# Recognition of a type 11 methyltransferase by a nanobody

Burying a hydrophobic surface is generally favorable, but stripping water from a charged group is costly unless a partner replaces it. The site considered here, on a type 11 methyltransferase from Actinomycetes, confronted a nanobody with both at once: aromatic and aliphatic side chains lay among acidic and basic ones.

Target sequence: MDMDPRVRRRYEVYDEDQRLRRPGLGDLVRLRTWDIFDRYVPTGVRVADIGGGPGIHADRLARGDREVLLFDPMPGHVEIARGRGTFQAEIAEARQVPLDDASVDVVLLMGPLYHLVEPEDRLAALREAARVLRPGGLILAEIITRYAWVMDATGKGLLGEPGTWDDFDWIARTGVSKDPDQVVDGSFFAYFHRPEELRAELTQAGFEDVELLAVEGFAGLFGDLAERMREPGDLLRALRITEAEPSMLGASAHVLGLARSCPNPASR

Starting nanobody: QLQLVESGGGLVQAGGSMRLSCAASGSSRMYTTGWHRQAPGKQRELVAATFLRKTDYDDSVKGRFTISRDNTKNTVYLQMNSLKVEDTAVYYCARTFVFAPDELYWGQGTQVTVSS

Backbone model:
């Protein structure tokens, strides 16, 4: 069964729809994320892409000699993902993944954490990732950082927009995108992590050797990013130099946390 | 879960006007909202988009269509003037969270038919 090419095109060319915000930013985030995957995710391994959406990352990894299994709670995402034809996809949410204990080498958690505003729900997703990972297996977990919204609005010259200062203040204090007492039915919530909160949550879920990497780093604010992304090599090299520097993490809108499941769970 | 509800479509004579509405179940400040259309046998294409005070339009509708928003109603509008037969399509509202571009949310679509 073929996926509707028009739906596929929308997901695959979303960067053009983002042109109103920050030209080139979608390319930067994608290239940085895939550079980190290329360095940390070995070939010949089994990968669970938990919350993998329409499968952009799963497809990239599967084409690079990896067995990928994608899980996402949205049936429409899973339909698109299956249509790529390079990996298997199922409907599931991050706190209850239909995989056996210790059955995969790598877990991607590239979305669920910022959709789970309660700490205990985020820990449940992280513990589920730990359950399905083989001893010594790798998790890559993505967060949106505490000040991502105010930085994005600044880079777009939009600090004067009505209502945004209340959002900036609320998120700075609470990490939650909106005051739950001020929302209508079906309102979107996101959680904006301090990077060290992700380190703490990974550690609490039993992971070891936590490394935090800035995705956009200092380049997320560049006004000329589309021009720089025409020949991105030097910028990507510069970002690799600074990616693990603690002072750079909070300035990046996205951070990846990398960690290992315990190699000897019997000693626990 | 984010929900998008389109309304306002129907039949209109060429040269006429029509306004489409897209009501969302949540705050719009961290979303790019766009109107897309799909004519029979054609690919779905972006028609207009808005993010905060910024707007953008496809060249085929520039000067005739206006996207606007009312944050108090969490609603985005597409005002379509000087309609042409080639504007006939199903029009879809779409939203994307600015930090999760893969999470594109679509409405159900509303038919616009322009008769000569």
């Amino acid at each position: 069964m073929d996926m509707d090419p028009r739906v596929r095109r929308r997901y695959e060319v979303y960067d053009e729809d983002q042109r109103l915000r920050r030209p080139g930013l979608g390319d930067l985030v994608r290239l940085r994320t895939w550079d980190i995957f290329d360095r940390y995710v070995p070939t010949g391994v089994r990968v669970a892409d938990i919350g993998g959406g329409p499968g952009i990352h799963a497809d990239r990894l599967a084409r690079g000699d990896r067995e990928v299994l994608l899980f996402d709670p949205m049936p429409g995402h899973v339909e698109i993902a299956r249509g790529r034809g390079t990996f298997q996809a199922e409907i599931a949410e991050a706190r209850q993944v239909p995989l056996d204990d210790a059955s995969v080498d790598v877990v991607l958690l590239m979305g669920p954490l910022y959709h789970l505003v309660e700490p205990e729900d985020r820990l449940a997703a992280l513990r589920e990732a730990a359950r399905v990972l083989r001893p010594g297996g790798l998790i890559l977990a993505e967060i949106i950082t505490r000040y991502a919204w105010v930085m994005d609005a600044t880079g777009k010259g939009l600090l004067g927009e009505p209502g945004t200062w209340d959002d900036f203040d609320w998120i700075a204090r609470t990490g939650v995108s909106k005051d739950p007492d001020q929302v209508v039915d079906g309102s979107f919530f996101a959680y904006f992590h301090r990077p060290e909160e992700l380190r703490a949550e990974l550690t609490q879920a039993g992971f070891e050797d936590v490394e935090l990497l800035a995705v956009e780093g200092f380049a997320g604010l560049f006004g000329d990013l589309a021009e720089r992304m025409r020949e991105p090599g030097d910028l990507l090299r510069a970002l690799r130099i600074t990616e693990a520097e603690p002072s750079m993490l909070g300035a990046s809108a996205h951070v990846l946390g990398l960690a290992r499941s315990c190699p000897n769970p019997a000693s626990r | 879960q984010l929900q998008l509800v389109e309304s306002g479509g129907g039949l209109v004579q060429a040269g006429g006007s029509m306004r489409l509405s897209c009501a969302a179940s949540g705050s719009s400040r961290m979303y790019t909202t766009g109107w897309h259309r799909q004519a029979p046998g054609k690919q779905r294409e972006l028609v207009a988009a808005t993010f905060l005070r910024k707007t953008d339009y496809d060249d085929s509708v520039k000067g005739r269509f206006t996207i606007s928003r009312d944050n108090t109603k969490n609603t985005v509008y597409l005002q379509m003037n000087s309609l042409k037969v080639e504007d006939t399509a199903v029009y879809y509202c779409a939203r994307t969270f600015v930090f999760a571009p893969d999470e594109l949310y679509w409405g159900q679509g509303t038919q616009v038919t322009v008769s000569s």

All structures and outcomes were computed, and none was measured in an experiment. Residues are numbered sequentially along each chain, without an antibody numbering scheme. Each mutant was made from the running best and compared with it.

## The CDR2 edge and neighboring loops

The substitution K54L replaced a CDR2 lysine that rested against the target's Leu158. Predicted binding was improved, and the mutant became the running best. Leucine kept the same partner, so the gain probably came from covering a hydrophobic side chain without bringing along an unpaired charge.

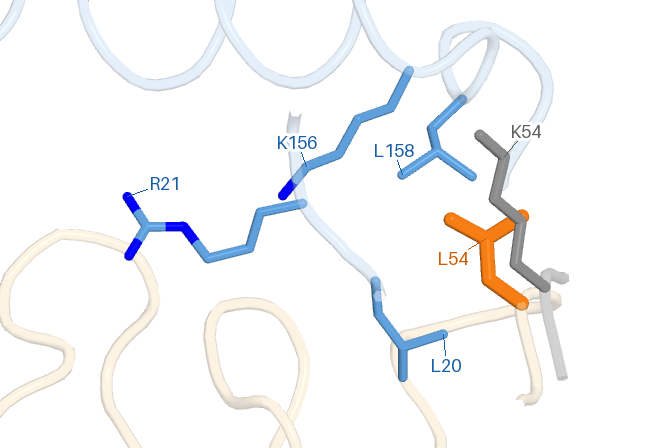
K54L, with the old side chain in gray, the new one in orange, and target residues Leu20, Arg21, Lys156 and Leu158 in blue. Only one of the repeated predictions is pictured each time, with dashes for its possible hydrogen bonds; the text follows the consensus of the predictions, so the two can differ.

R29E/R53N/F99T/L104M altered all three binding loops. The nanobody's Arg29 and Arg53 had formed salt bridges with target Asp167 and Glu161, respectively. Its Phe99 had filled a target pocket that included Ile144, Trp149 and Phe192, and its Leu104 backbone had hydrogen-bonded to target His77. The mutant scored far below the running best. It could not be placed reliably on the target, and although lost salt bridges and an underfilled pocket were plausible causes, their shares could not be separated.

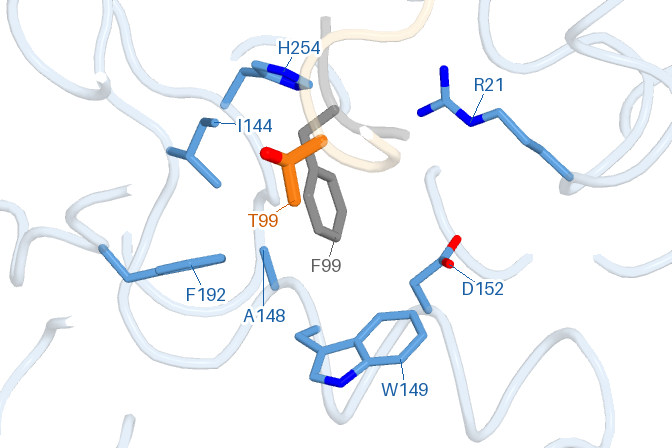
F99T laid onto the earlier design's pose, among target residues including Ile144, Trp149, Phe192 and His254.

## CDR1, CDR2 and the surfaces facing them

In G26N/Y31F, both substitutions fell in CDR1, where Gly26 had grazed target Gly186 and Ser187, and Tyr31 had leaned on target Phe188. Predicted affinity increased, and both were carried forward. The new Asn26 made only faint contacts, while Phe31 kept the tyrosine's partner. Removing the hydroxyl may have made the ring easier to bury, but the contacts changed too little to settle the cause.

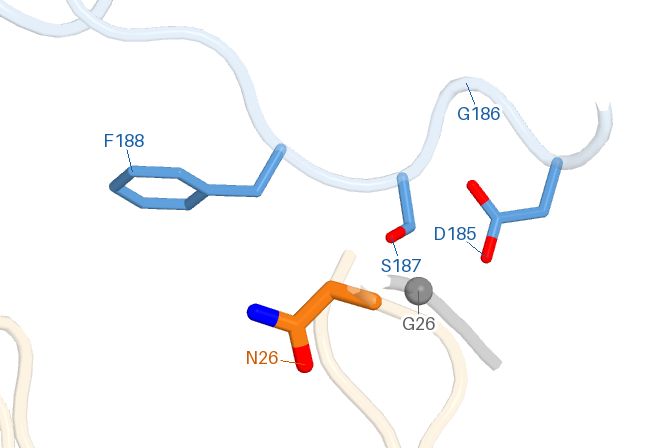
G26N beside target residues Asp185, Gly186, Ser187 and Phe188.

N26G/S27D/R29S/L52F restored the glycine in place of the lightly engaged asparagine and changed three other nanobody residues. Of these, Ser27 had scarcely reached target Lys178, Arg29 had paired with target Asp167, and Leu52 had lain against target Trp149, Leu158 and Glu161. Predicted binding was stronger, making this the running best.

The nanobody's Asp27 now formed a salt bridge with target Lys178, touched Val183 and made backbone hydrogen bonds to the target's Ser187 and Phe188. Its Ser29 also hydrogen-bonded to that lysine, and its Phe52 extended the leucine's contacts to target Thr164. A better-anchored CDR1 and a broader CDR2 surface probably outweighed the loss of the arginine's salt bridge.

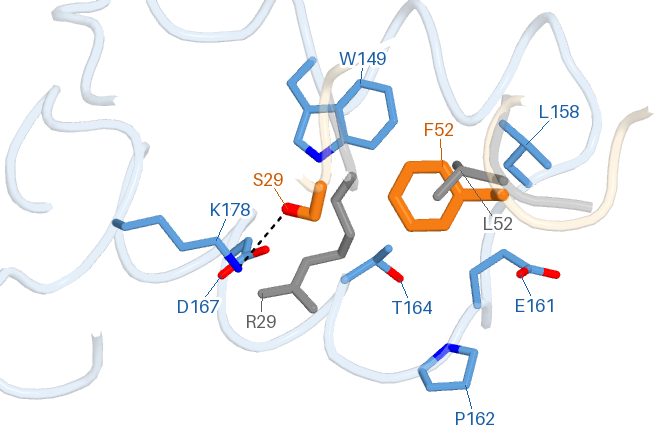
L52F and R29S, with target residues including Trp149, Leu158, Thr164, Asp167 and Lys178.

F31Y/F52L/V98I/A100V combined two reversions with two larger CDR3 side chains. The nanobody's Phe31 had met target Phe188, and its Phe52 had covered the patch around target Leu158. In CDR3, Val98 had made only glancing contacts, and Ala100 had touched target Tyr114. Predicted binding was reduced. Although Ile98 gained contact with target Trp149, Tyr31 drew away from its aromatic partner, Leu52 fell short of target Thr164, and hydrogen bonds in and beside CDR1 disappeared. The cost may have been spread over several positions.

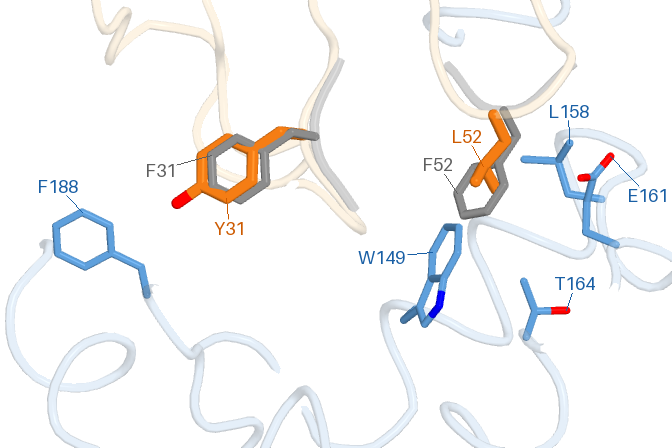
F52L and F31Y, with target residues Trp149, Leu158, Glu161, Thr164 and Phe188.

## Position 102 of CDR3 and the CDR2 face

D102L removed a CDR3 carboxylate that had sat against target Pro54 and Ile56. Predicted binding was essentially unchanged, and the aspartate stayed. Leucine touched only the isoleucine, and the nanobody's Met30 lost contact with target Phe192. The charge at position 102 appeared dispensable, although a hydrophobic replacement offered no net benefit.

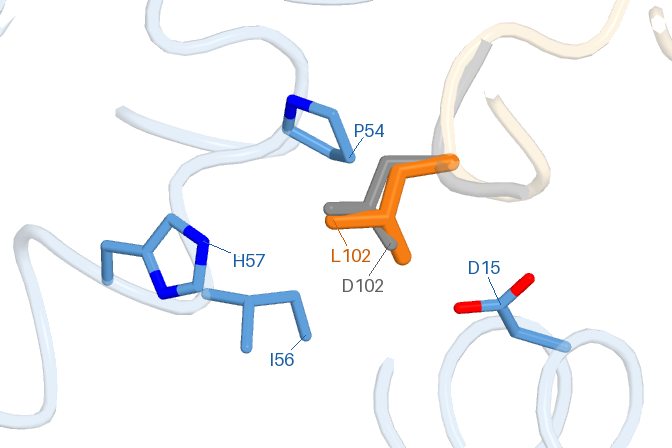
D102L near target residues Asp15, Pro54, Ile56 and His57.

F52I/L54D/A94S/D102Y changed the same aspartate, together with the nanobody's Phe52 and Leu54, both on target Leu158, and its Ala94, which had no stable partner. This mutant was expected to be a much weaker binder. Tyr102 added contacts with target Tyr14, but Ile52 lost target Trp149 and Thr164, Asp54 disengaged, and CDR1 loosened. Placing a charge beside the target's leucine probably contributed, in keeping with the result of K54L.

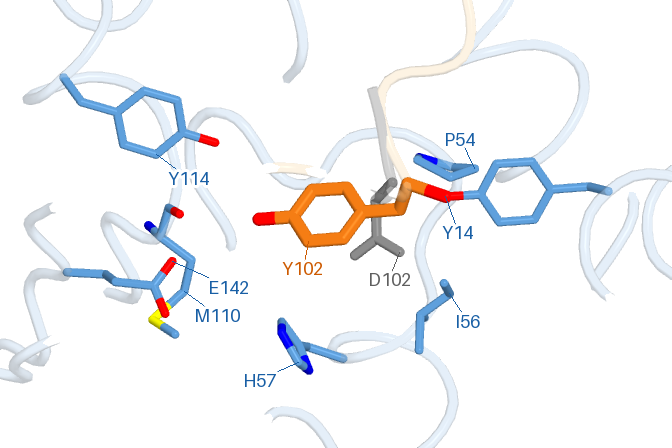
D102Y among target residues including Tyr14, Pro54, Ile56 and Tyr114.

M30E/T50I/F51I/F52L involved three nanobody residues gathered around target Trp149, namely Met30, Phe51 and Phe52, as well as Thr50, which had brushed target Leu20. Predicted affinity decreased sharply. Glu30 did not retain the methionine's contacts with target Ser177 and Phe192, Ile51 lost target Lys156 and Leu158, and the nanobody's Asp27 gave up its backbone hydrogen bonds. Leu52 kept the phenylalanine's partners here. A carboxylate in aromatic surroundings and a shorter reach at position 51 were likely liabilities, though neither was tested alone.

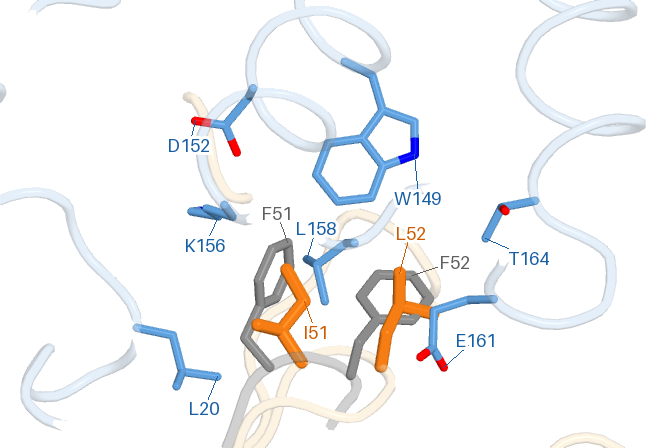
F52L and F51I, with target residues including Leu20, Trp149, Lys156 and Leu158.

D27S/F51L/F52G/L104P replaced both CDR2 rings on target Trp149 and Leu158, the aspartate paired with target Lys178, and a CDR3 leucine that now rested on target Tyr14. Predicted binding was weaker. Ser27 held no lasting contact, Leu51 and Gly52 both lost the tryptophan, and Pro104 only skimmed target His77. New contacts elsewhere, including a hydrogen bond from the nanobody's Ser29 to target Asp167, apparently did not compensate.

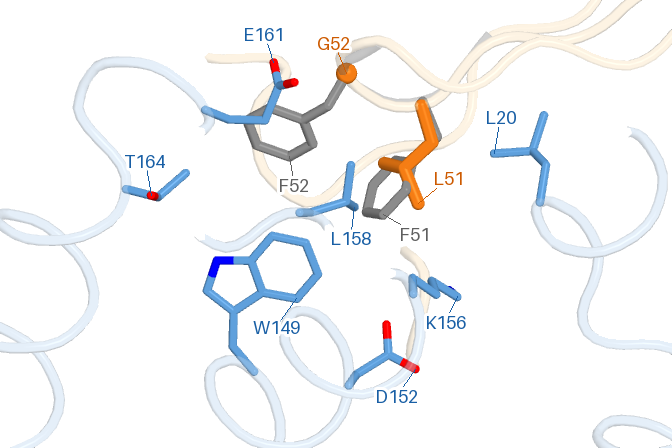
F51L and F52G, with target residues including Leu20, Trp149, Leu158 and Glu161.

## Central CDR3 and the adjoining CDR1 contacts

F99V changed only the CDR3 residue enclosed by target Ile144, Ala148, Trp149, Asp152, Phe192, Ala253 and His254. The mutant scored below the running best. Valine preserved the backbone hydrogen bond to the histidine and some of the packing, but no longer reached target Trp149, Asp152 or Ala253. Because both side chains are hydrophobic, the pocket seemed to reward the size and shape of the ring.

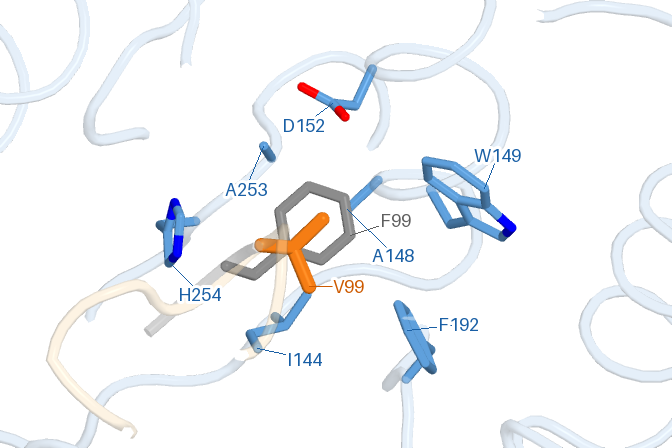
F99V among target residues including Ile144, Ala148, Trp149, Phe192 and His254.

In G26Y/F97E, the nanobody's Gly26 had been in slight contact with the target loop around Gly186, while its Phe97 had nestled among target Tyr114, Ile144, Phe188 and Ala190. Predicted binding was greatly reduced, and no dependable arrangement of the complex emerged. The cost of burying glutamate among largely nonpolar groups was a likely cause, although a bulky tyrosine in place of glycine could have added to it.

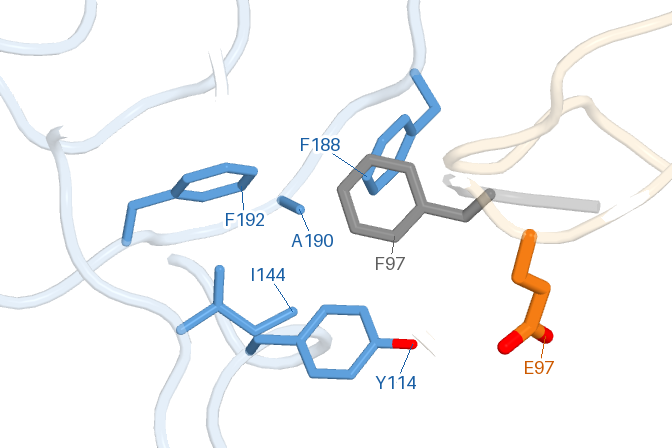
F97E, with target residues Tyr114, Ile144, Phe188, Ala190 and Phe192.

D27S, made by itself, replaced the CDR1 aspartate that bridged to target Lys178. Predicted affinity decreased. Serine retained the contact with target Val183 and the backbone hydrogen bonds to target Ser187 and Phe188, but the salt bridge was gone, as was a hydrogen bond from the nanobody's Ser25 to target Gly186. This suggested that the charge pair contributed something beyond the fit of the backbone.

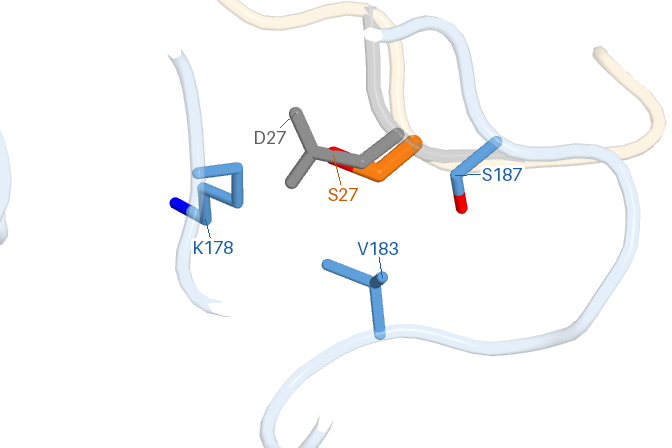
D27S beside target residues Lys178, Val183 and Ser187.

## CDR3 along the target's Tyr14, His115 and Tyr114

L104Y put an aromatic ring where the nanobody's leucine had touched target Tyr14. The mutant scored about level with the running best and was not kept. The new tyrosine left that partner and made only marginal contact with target His77, which implied that the leucine's packing mattered little.

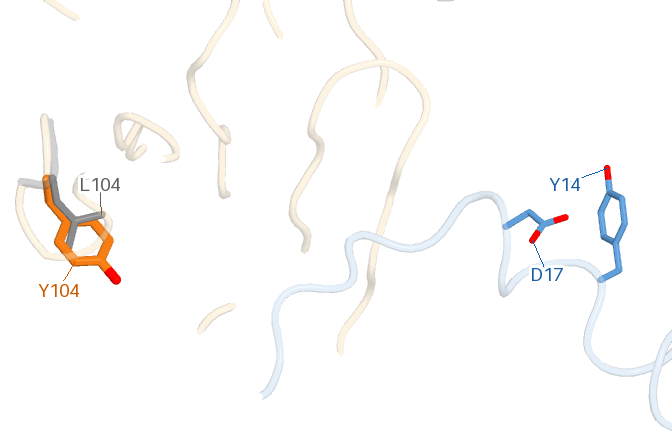
L104Y near target residues Tyr14 and Asp17.

E103F exchanged a CDR3 glutamate that had lain against target His77 and hydrogen-bonded to His115 of the target. Predicted affinity stayed about the same, and glutamate was retained. The phenylalanine settled against target His115 and Phe188, so new packing may have roughly repaid the lost polar interaction.

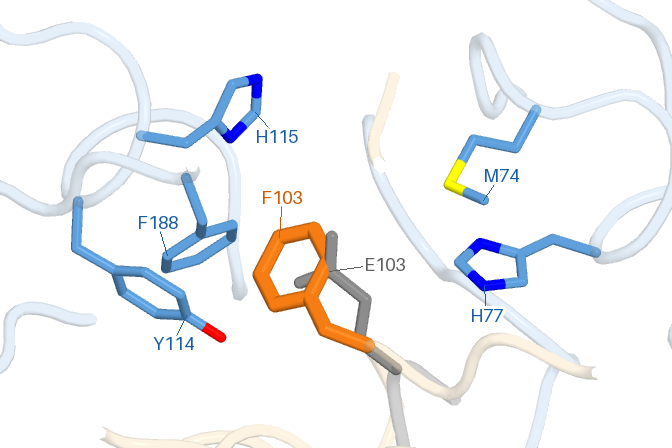
E103F among target residues Met74, His77, Tyr114, His115 and Phe188.

F97D was a lone substitution of the CDR3 ring held by target Tyr114, Ile144, Phe188 and Ala190. Predicted binding was far weaker, and the complex could not be modelled with confidence. The effect belonged to position 97 alone and agreed with the mutant containing F97E. An acid there probably both vacated the ring's space and resisted burial.

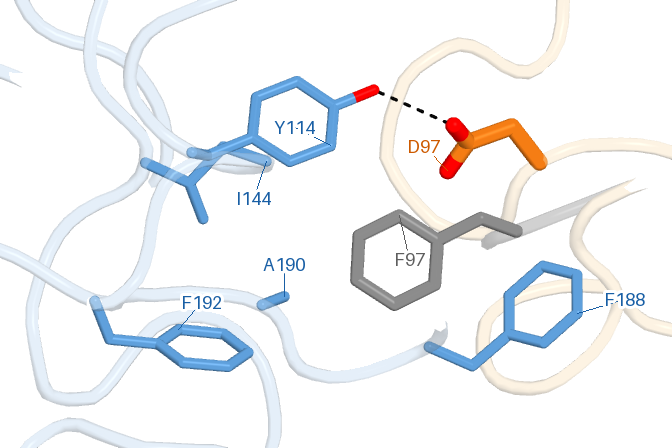
F97D, with target residues Tyr114, Ile144, Phe188, Ala190 and Phe192.

## The interface as a whole

The best design overall was the one produced by N26G/S27D/R29S/L52F. It differed from the starting nanobody by S27D/R29S/Y31F/L52F/K54L, its predicted binding was far stronger, and its interface was modelled with confidence.

Final nanobody: QLQLVESGGGLVQAGGSMRLSCAASGDSSMFTTGWHRQAPGKQRELVAATFFRLTDYDDSVKGRFTISRDNTKNTVYLQMNSLKVEDTAVYYCARTFVFAPDELYWGQGTQVTVSS

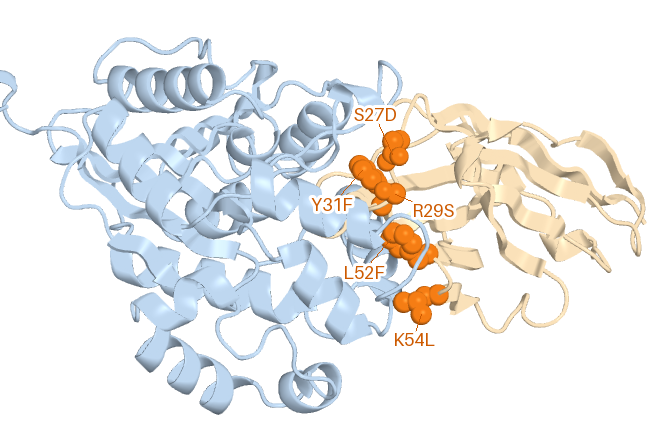
The final complex, with the target in pale blue, the nanobody in pale orange and the side chains that differ from the start as orange spheres.

The predictions favored a binder with phenylalanines at CDR3 positions 97 and 99, filling the hydrophobic surface around target Ile144. They also favored aspartate at binder position 27, opposite target Lys178, and leucine at position 54, against target Leu158. Single substitutions supported each of these choices. Support for the binder's Ser29, Met30, Phe31, Phe51 and Phe52 came only from combined mutants, which pointed toward large nonpolar side chains around target Trp149, Leu158 and Phe188.

Binder positions 102, 103 and 104 each tolerated a quite different side chain, without predicted gain. The changes to avoid, on these predictions, were an acid at position 97, a small side chain at 99 and loss of the carboxylate at 27, and probably also a charge at 30 or 54 or smaller residues in place of the CDR2 rings.